Designing a minibinder against ribose-5-phosphate isomerase

The binder covers a surface made largely of loops, including the N-terminus, and bordered by helices. That surface belongs to ribose-5-phosphate isomerase from Candidatus Paceibacterota, possibly one domain of the full protein. All structures and binding effects here are predicted by computation, not measured.

Target sequence: MLPHIYIAADHGGFDQKRILIQFLTSKGYTVTDCGADTLDPEDDYPHIVAKLAAKMKKQVVDQPAFAILLCRSGAGMSMAANRFSHLRAVTAASEEQVRHAREHNNANVLALSADWLSVEEQKGMLLKFLTTPFSDKPRHIRRVQQLTTLG

Starting binder, with three helices and 87 residues: DLKEALDYFTGKIKDLLKKAKKRFKKSLKKLRKADDPGEITIEKLVELNASFYANYLAEKFKLNVEEYLEAKKEFRKKFLEIVKKLQ

Co-folded model of the target and the binder:
Amino acid sequence: MLPHIYIAADHGGFDQKRILIQFLTSKGYTVTDCGADTLDPEDDYPHIVAKLAAKMKKQVVDQPAFAILLCRSGAGMSMAANRFSHLRAVTAASEEQVRHAREHNNANVLALSADWLSVEEQKGMLLKFLTTPFSDKPRHIRRVQQLTTLG
Amino acid sequence: DLKEALDYFTGKIKDLLKKAKKRFKKSLKKLRKADDPGEITIEKLVELNASFYANYLAEKFKLNVEEYLEAKKEFRKKFLEIVKKLQ
Repeated sequence: MLPHIYIAADHGGFDQKRILIQFLTSKGYTVTDCGADTLDPEDDYPHIVAKLAAKMKKQVVDQPAFAILLCRSGAGMSMAANRFSHLRAVTAASEEQVRHAREHNNANVLALSADWLSVEEQKGMLLKFLTTPFSDKPRHIRRVQQLTTLG
Repeated sequence: DLKEALDYFTGKIKDLLKKAKKRFKKSLKKLRKADDPGEITIEKLVELNASFYANYLAEKFKLNVEEYLEAKKEFRKKFLEIVKKLQ
């Protein structure tokens, strides 16, 4: 299964979200846009992340799913996503960090910075995120399962 | 009790496997028709899907590591059978 992609952005990542939807669609991915639907300089990223988390929880039962979050820095979006036990979010600055998060941590949410990454860097990191399998080493499995029971 | 647990577990995997096989077959056909599939290979598609469904089962049924790996092995086996059948 090509993974189903959920994507969301606040005002800081609004334009980048549209670019990345087109890119992912051109690669054959199915993309669900979770908002923001309009450019709103006053929007709050925790509410946007909560909407995406709710949609993913309803969907996840029957197919692989990943989420992409865009804002200015990316850090706040990861913090918000990690409040949800079905999400494992990483903010990354390189393809190698993305690969590591996939292989070691089974990350299913990638937060990207619109300010600190070029569009080409974002595309490269997206492809690495979507195509890198989890390692499935016993120690990695054990640690990921422990994340589900925290908090 | 071990036998009862294995029967229950096998039944839950069987239902999920049926759905997973149908969705995987659809994805494989879509991948083979894509003009530019990017970096996704059939091997990566098998591994991504097998890991996803094993993780889903592990969360839902609180599988330990050994049970997780056995579930993944079963999903991988079934997805590879589909790949071979559709060559």

Every edit is made in the binder. Each mutant is built from and compared with the baseline, the best design so far.

1. Q: Val65, in helix 3, packs against target Pro138, Ile141 and Arg142. What does Val65Tyr do? A: The mutant is a far poorer predicted binder, with no reliable placement on the target. A large ring probably cannot fit where the compact valine sits.

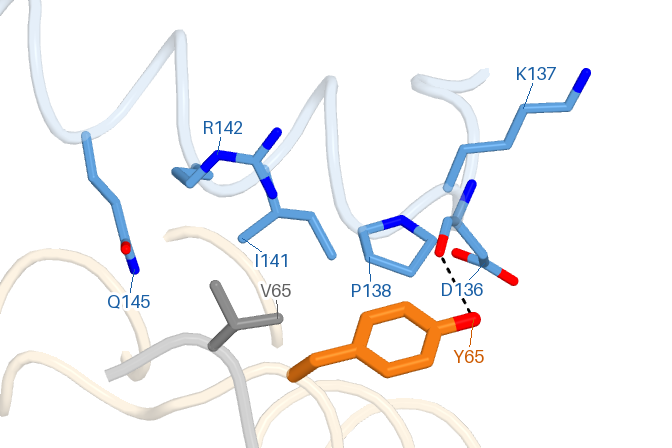
Val65Tyr near target Pro138, Ile141 and Arg142, with the old side chain gray, the new one orange and target residues blue. The close-ups each come from a single predicted structure, whose polar contacts are dashed; a bond that most other predictions lack is treated as absent in the text.

2. Q: Neither Lys12 in helix 1 nor Gly38 in a loop keeps steady contact with the target. How does Lys12Arg + Gly38Asp fare? A: The pair is computed to be favorable and joins the baseline. Neither new residue makes a steady contact either. Binder Arg23 gains packing on target Met1 while two contacts elsewhere go, leaving the gain unexplained.

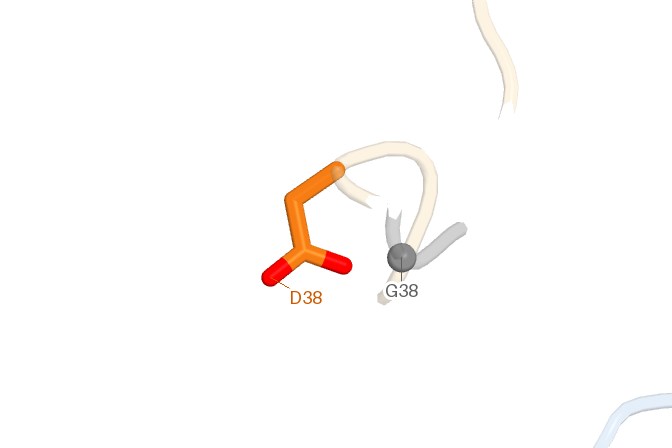
Gly38Asp, with the old binder laid onto the new pose and no target residue near enough to draw.

3. Q: In helix 2, Lys44 rests on target Pro133, Ala58 grazes target Gln145, and Glu59 grazes target Arg88 and Thr148. What comes of Lys44Asp + Ala58Leu + Glu59Asp? A: This is a poorer predicted binder. Asp59 forms a salt bridge with target Arg88, but Leu58 only brushes the surface, Asp44 loses contact, and binder Ser51 loses its hydrogen bond to target Asp136. The losses may outweigh the new bridge.

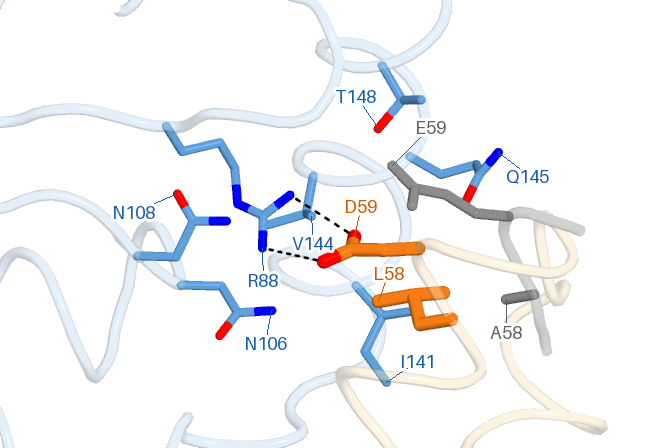
Ala58Leu and Glu59Asp near target Arg88, Gln145 and Thr148.

4. Q: Phe52, in helix 2, lies against target Gln63 and Pro64. What is the effect of Phe52Ile? A: It is computed to be strongly unfavorable, leaving no dependable pose. Isoleucine is also hydrophobic, so the flat ring and its reach are probably what suit this loop.

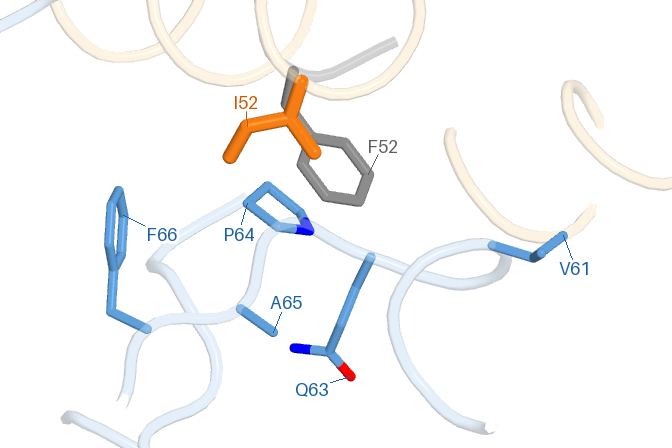
Phe52Ile beside target Gln63 and Pro64.

5. Q: Leu69, in helix 3, touches target Ile141. What happens with Leu69Lys? A: Predicted binding is about unchanged, and the baseline keeps leucine. Lysine still packs on target Ile141, presumably through its hydrocarbon stem. Binder Arg76 gains a salt bridge to target Asp136, while binder Ser51 and Tyr68 lose their hydrogen bonds to it.

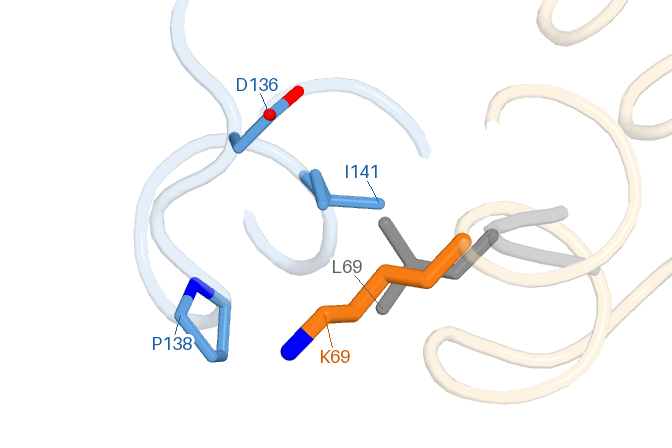
Leu69Lys near target Asp136 and Ile141.

6. Q: Loop residue Glu39 packs on target Leu127 and makes a backbone hydrogen bond with target Thr131; Val65 meets target Pro138, Ile141 and Arg142. How does Glu39Asp + Val65Leu compare? A: It is a much poorer predicted binder whose position is uncertain. Crowding at 65 would agree with the tyrosine result, although the shortened loop side chain could also contribute.

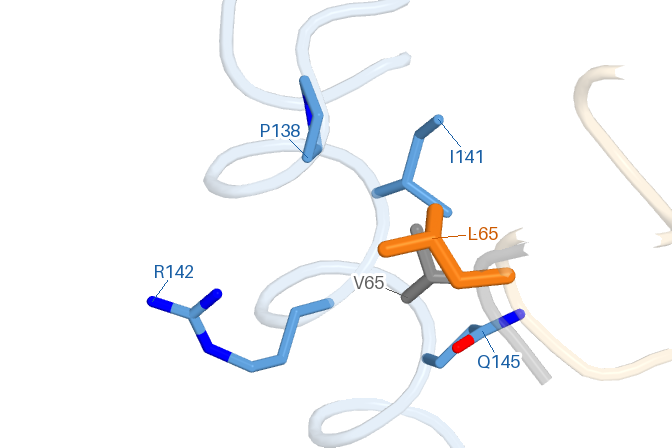
Val65Leu beside target Pro138, Ile141 and Arg142.

7. Q: Leu48, in helix 2, covers target Thr131 and Pro133. What follows from Leu48Asn? A: The edit is computed to be unfavorable. Asparagine keeps the target proline contact but loses the threonine, and a polar amide probably suits this packing site less well than leucine.

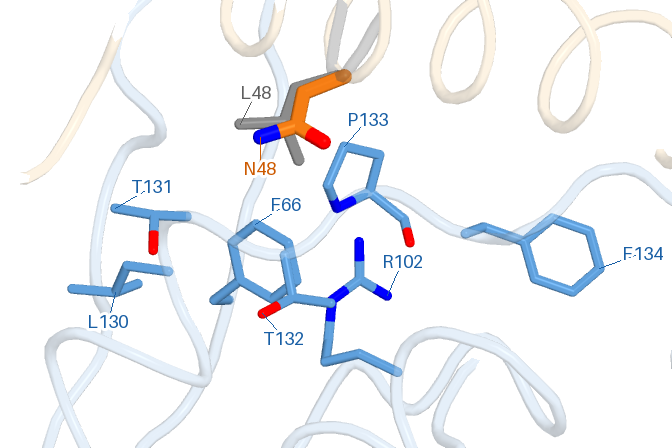
Leu48Asn near target Thr131 and Pro133.

8. Q: Tyr56, in helix 2, sits on target Val60 and Val61. How does Tyr56Met perform? A: The result is a poorer predicted binder. Methionine only skims target Val61, suggesting that a slim, flexible chain covers the two valines less well than a broad ring.

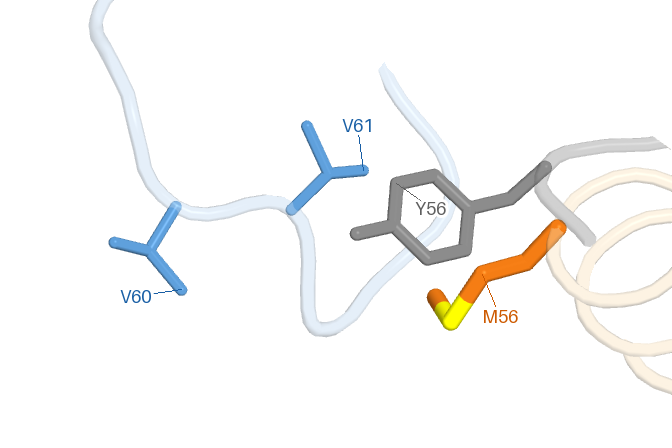
Tyr56Met beside target Val60 and Val61.

9. Q: Phe52 contacts target Gln63 and Pro64, while Asn55, a turn further on, brushes target Arg88 and Asn106. What does Phe52Leu + Asn55Asp do? A: The combination is computed to be highly unfavorable, and no trustworthy complex emerges. Losing the ring may be enough, as in mutant 4, so the aspartate cannot be judged separately.

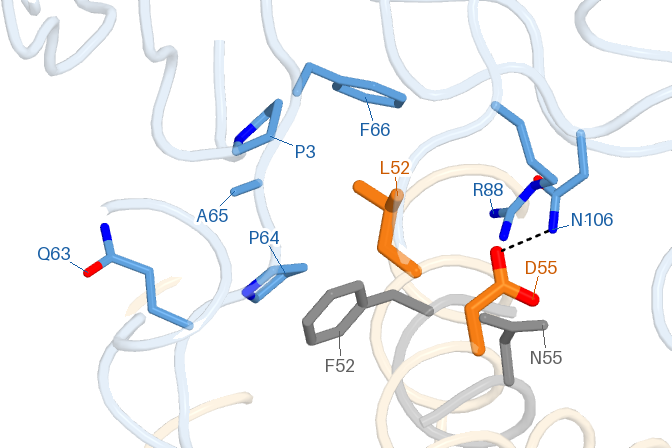
Phe52Leu and Asn55Asp near target Gln63, Pro64, Arg88 and Asn106.

10. Q: Ser27, in helix 1, touches target Met1, Phe52 packs on target Gln63 and Pro64, and Tyr53 hydrogen-bonds to the backbone of target Asp62. What about Ser27Leu + Phe52Tyr + Tyr53Phe? A: This mutant is a better predicted binder and becomes the baseline. Leu27 packs on target Leu2, Tyr52 adds target Ala65, and Phe53 lies along target Val61, Asp62 and Gln63. Binder Leu16 and Phe24 also make contact, though binder Arg23 loses its salt bridge to target Asp62. Broader packing may explain the gain, which no single edit can claim.

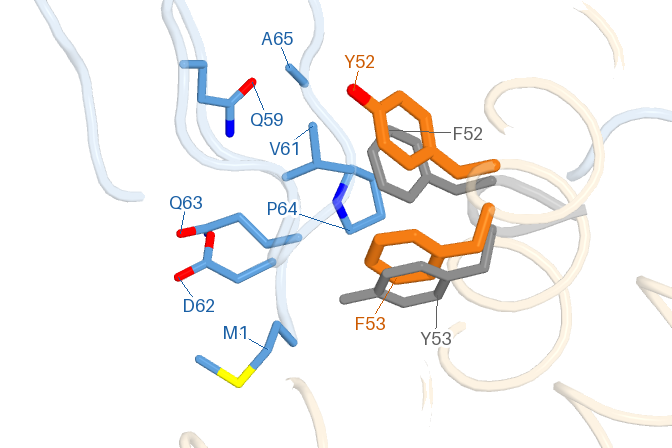
Phe52Tyr and Tyr53Phe along target residues Val61 to Ala65.

11. Q: Phe53 packs on target Val61, Asp62 and Gln63; Leu86, in helix 3, has no steady partner. How does Phe53Tyr + Leu86Tyr fare? A: The pair is computed to be strongly unfavorable. Tyr53 regains the hydrogen bond to the target Asp62 backbone and packs on target Val61 and Pro64, Tyr86 makes no steady contact, and binder Phe24 leaves target Met1. Earlier baselines accommodated Tyr53, so these contacts do not account for so large a drop.

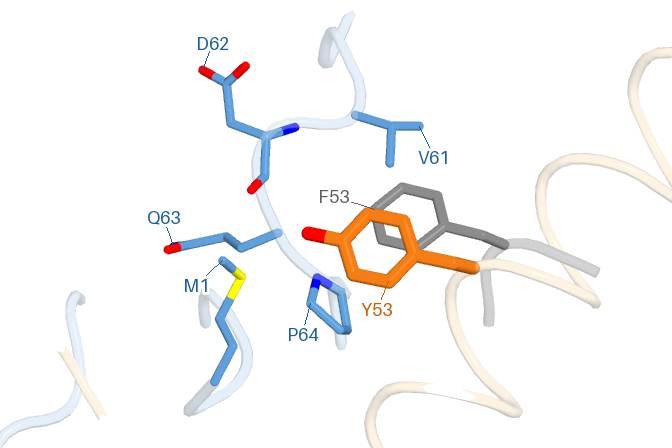
Phe53Tyr near target Val61, Asp62 and Pro64.

12. Q: Asp38 now touches target Leu127. Asn49, in helix 2, hydrogen-bonds to the backbone of target Met1 and packs on target Pro64, while loop residue Leu63 makes a backbone hydrogen bond with target Gln145. What results from Asp38Asn + Asn49Ser + Leu63Phe? A: A far poorer predicted binder results, without a reliable pose. Serine may be too short to bridge the target's N-terminus and loop, but either other edit could be responsible.

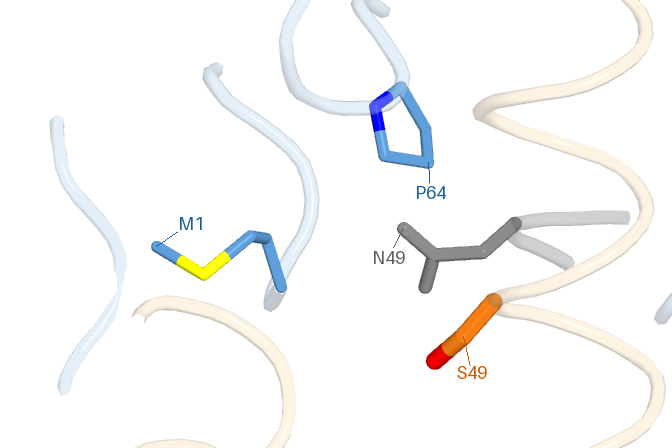
Asn49Ser near target Met1 and Pro64, with the mutant laid onto the earlier design's pose.

13. Q: Ser51, in helix 2, hydrogen-bonds to target Asp136. What does Ser51Asp change? A: It is computed to be very unfavorable, and the binder cannot be placed with confidence. A carboxylate replaces a hydrogen-bond donor and probably repels the target aspartate, which already has binder Glu47 nearby.

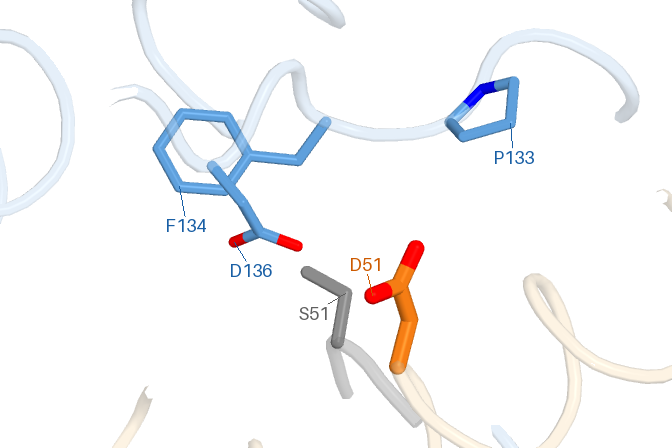
Ser51Asp near target Pro133, Phe134 and Asp136, with the mutant laid onto the earlier design's pose.

14. Q: Arg12 now lightly touches target Val60 and Val61. What is the effect of reverting it with Arg12Lys? A: The edit is computed to be roughly neutral, and arginine stays. Lysine makes no steady contact, so that light touch seems to add little.

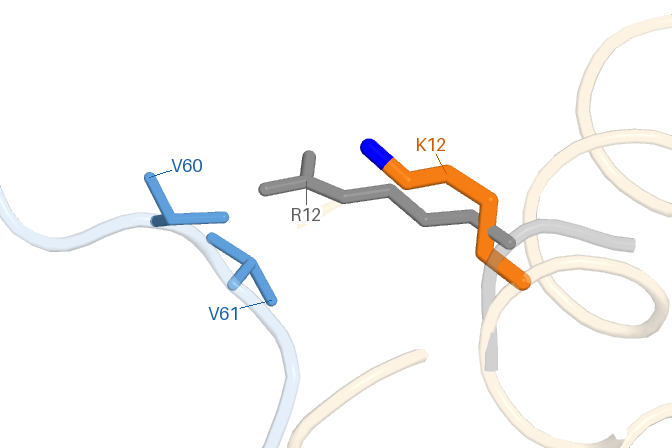
Arg12Lys near target Val60 and Val61.

15. Q: Arg12 grazes target Val60 and Val61, Leu45 in helix 2 packs on target Met1 and Leu2, and Phe53 lines target residues 61 to 63. How does Arg12Leu + Leu45Lys + Phe53Leu compare? A: The mutant is a much poorer predicted binder with no settled position. A charge against the target's hydrophobic N-terminus and the loss of a ring are both plausible causes.

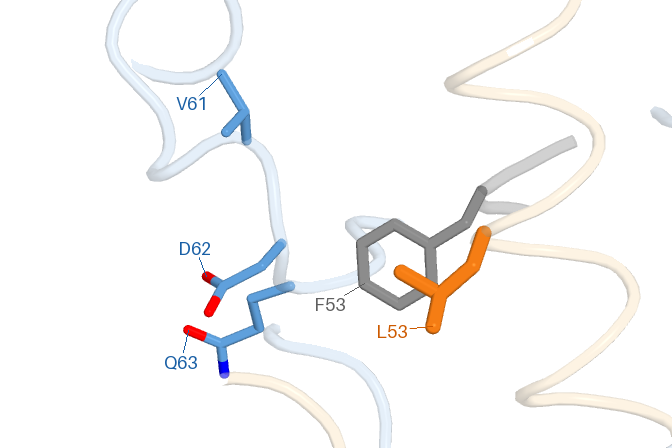
Phe53Leu beside target Val61, Asp62 and Gln63.

16. Q: With Arg12 and Phe53 making those same contacts, what does Arg12Glu + Phe53Met do? A: Together they are computed to be highly unfavorable, again without a dependable pose. Glu12 may be repelled by target Asp62, or methionine may fail to replace the ring. Mutant 15 also removes both the positive charge and the ring, so the two explanations remain entangled.

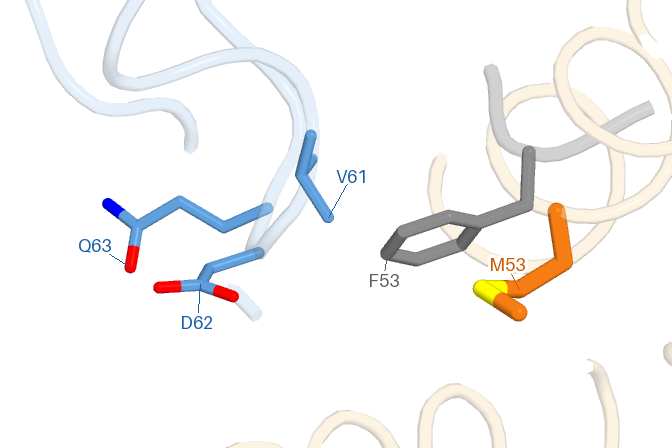
Phe53Met beside target Val61, Asp62 and Gln63.

17. Q: Asn55 makes only glancing contact with target Arg88, Asn106 and Val144. What comes of Asn55Gln? A: This is a better predicted binder, and the edit is carried forward. Gln55 still only brushes target Arg88 and Asn106, while distant binder Asp36 gains a salt bridge with target Lys27. Local contacts offer no clear reason, though glutamine's greater preference for helices might help.

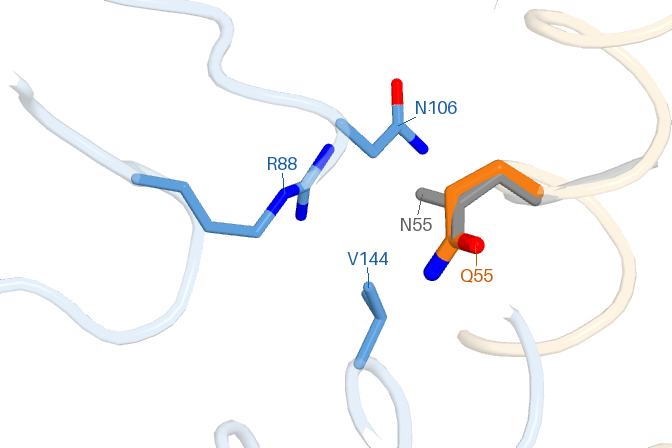
Asn55Gln near target Arg88, Asn106 and Val144.

18. Q: Leu27 packs on target Leu2, Asp38 pairs with target Lys27 and touches target Leu127, and Tyr52 covers target Val61, Gln63 and Pro64. How does Leu27Ser + Asp38Gly + Tyr52Trp fare? A: The set is computed to be unfavorable. Ser27 touches target Met1 and hydrogen-bonds to the target Leu2 backbone. Trp52 packs on target residues 63 to 65 and hydrogen-bonds to the target Gln63 backbone, while Gly38 loses contact. The lost salt bridge and leucine packing may be the cost, so tryptophan itself is not ruled out.

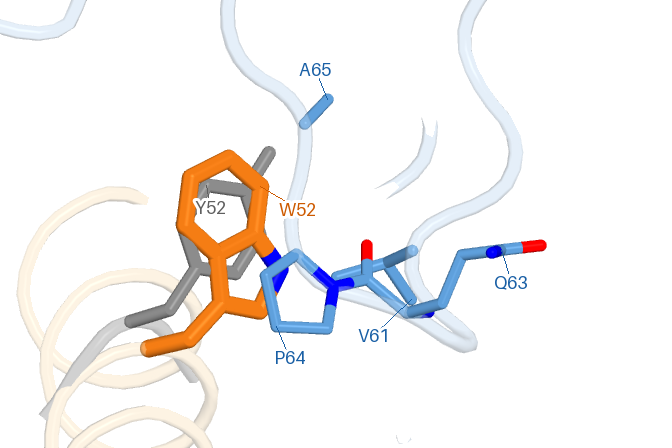
Tyr52Trp beside target Val61, Gln63, Pro64 and Ala65.

The best design overall is mutant 17, carrying Lys12Arg + Ser27Leu + Gly38Asp + Phe52Tyr + Tyr53Phe + Asn55Gln. It is a far better predicted binder than the start, with a confidently modelled interface.

Final sequence: DLKEALDYFTGRIKDLLKKAKKRFKKLLKKLRKADDPDEITIEKLVELNASYFAQYLAEKFKLNVEEYLEAKKEFRKKFLEIVKKLQ

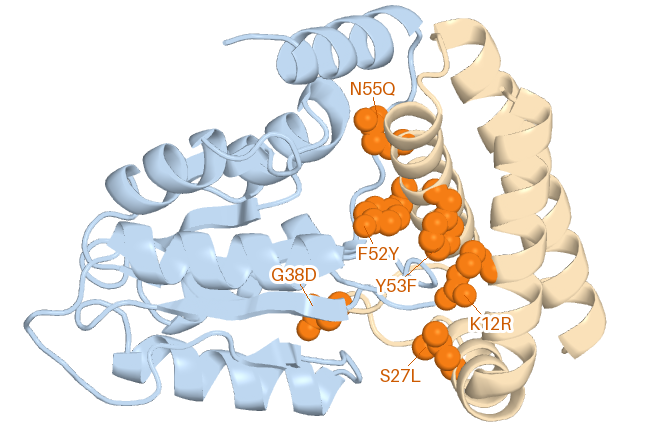
The final complex, with the target pale blue, the binder pale orange and side chains that differ from the start shown as orange spheres.

For the target loop from Val60 to Pro64, the predictions favor aromatic rings at binder positions 52 and 56, and probably 53; the best design has tyrosine, tyrosine and phenylalanine, respectively. They favor hydrophobic leucine at 48, compact valine at 65 against target Pro138, Ile141 and Arg142, and glutamine over asparagine at 55. Target Asp136 is met by binder Ser51, Tyr68 and Lys72, all hydrogen-bond donors.

Support is less direct, coming from combined edits or contacts alone, for binder Leu27, Leu45 and Asn49 at the target's N-terminus and for binder Asp36 and Asp38 facing target Lys27. Binder positions 12 and 69 tolerate lysine.

The predictions argue against a negative charge at binder position 51, extra bulk at 65, a polar amide at 48, and non-aromatic replacements at 52 or 56.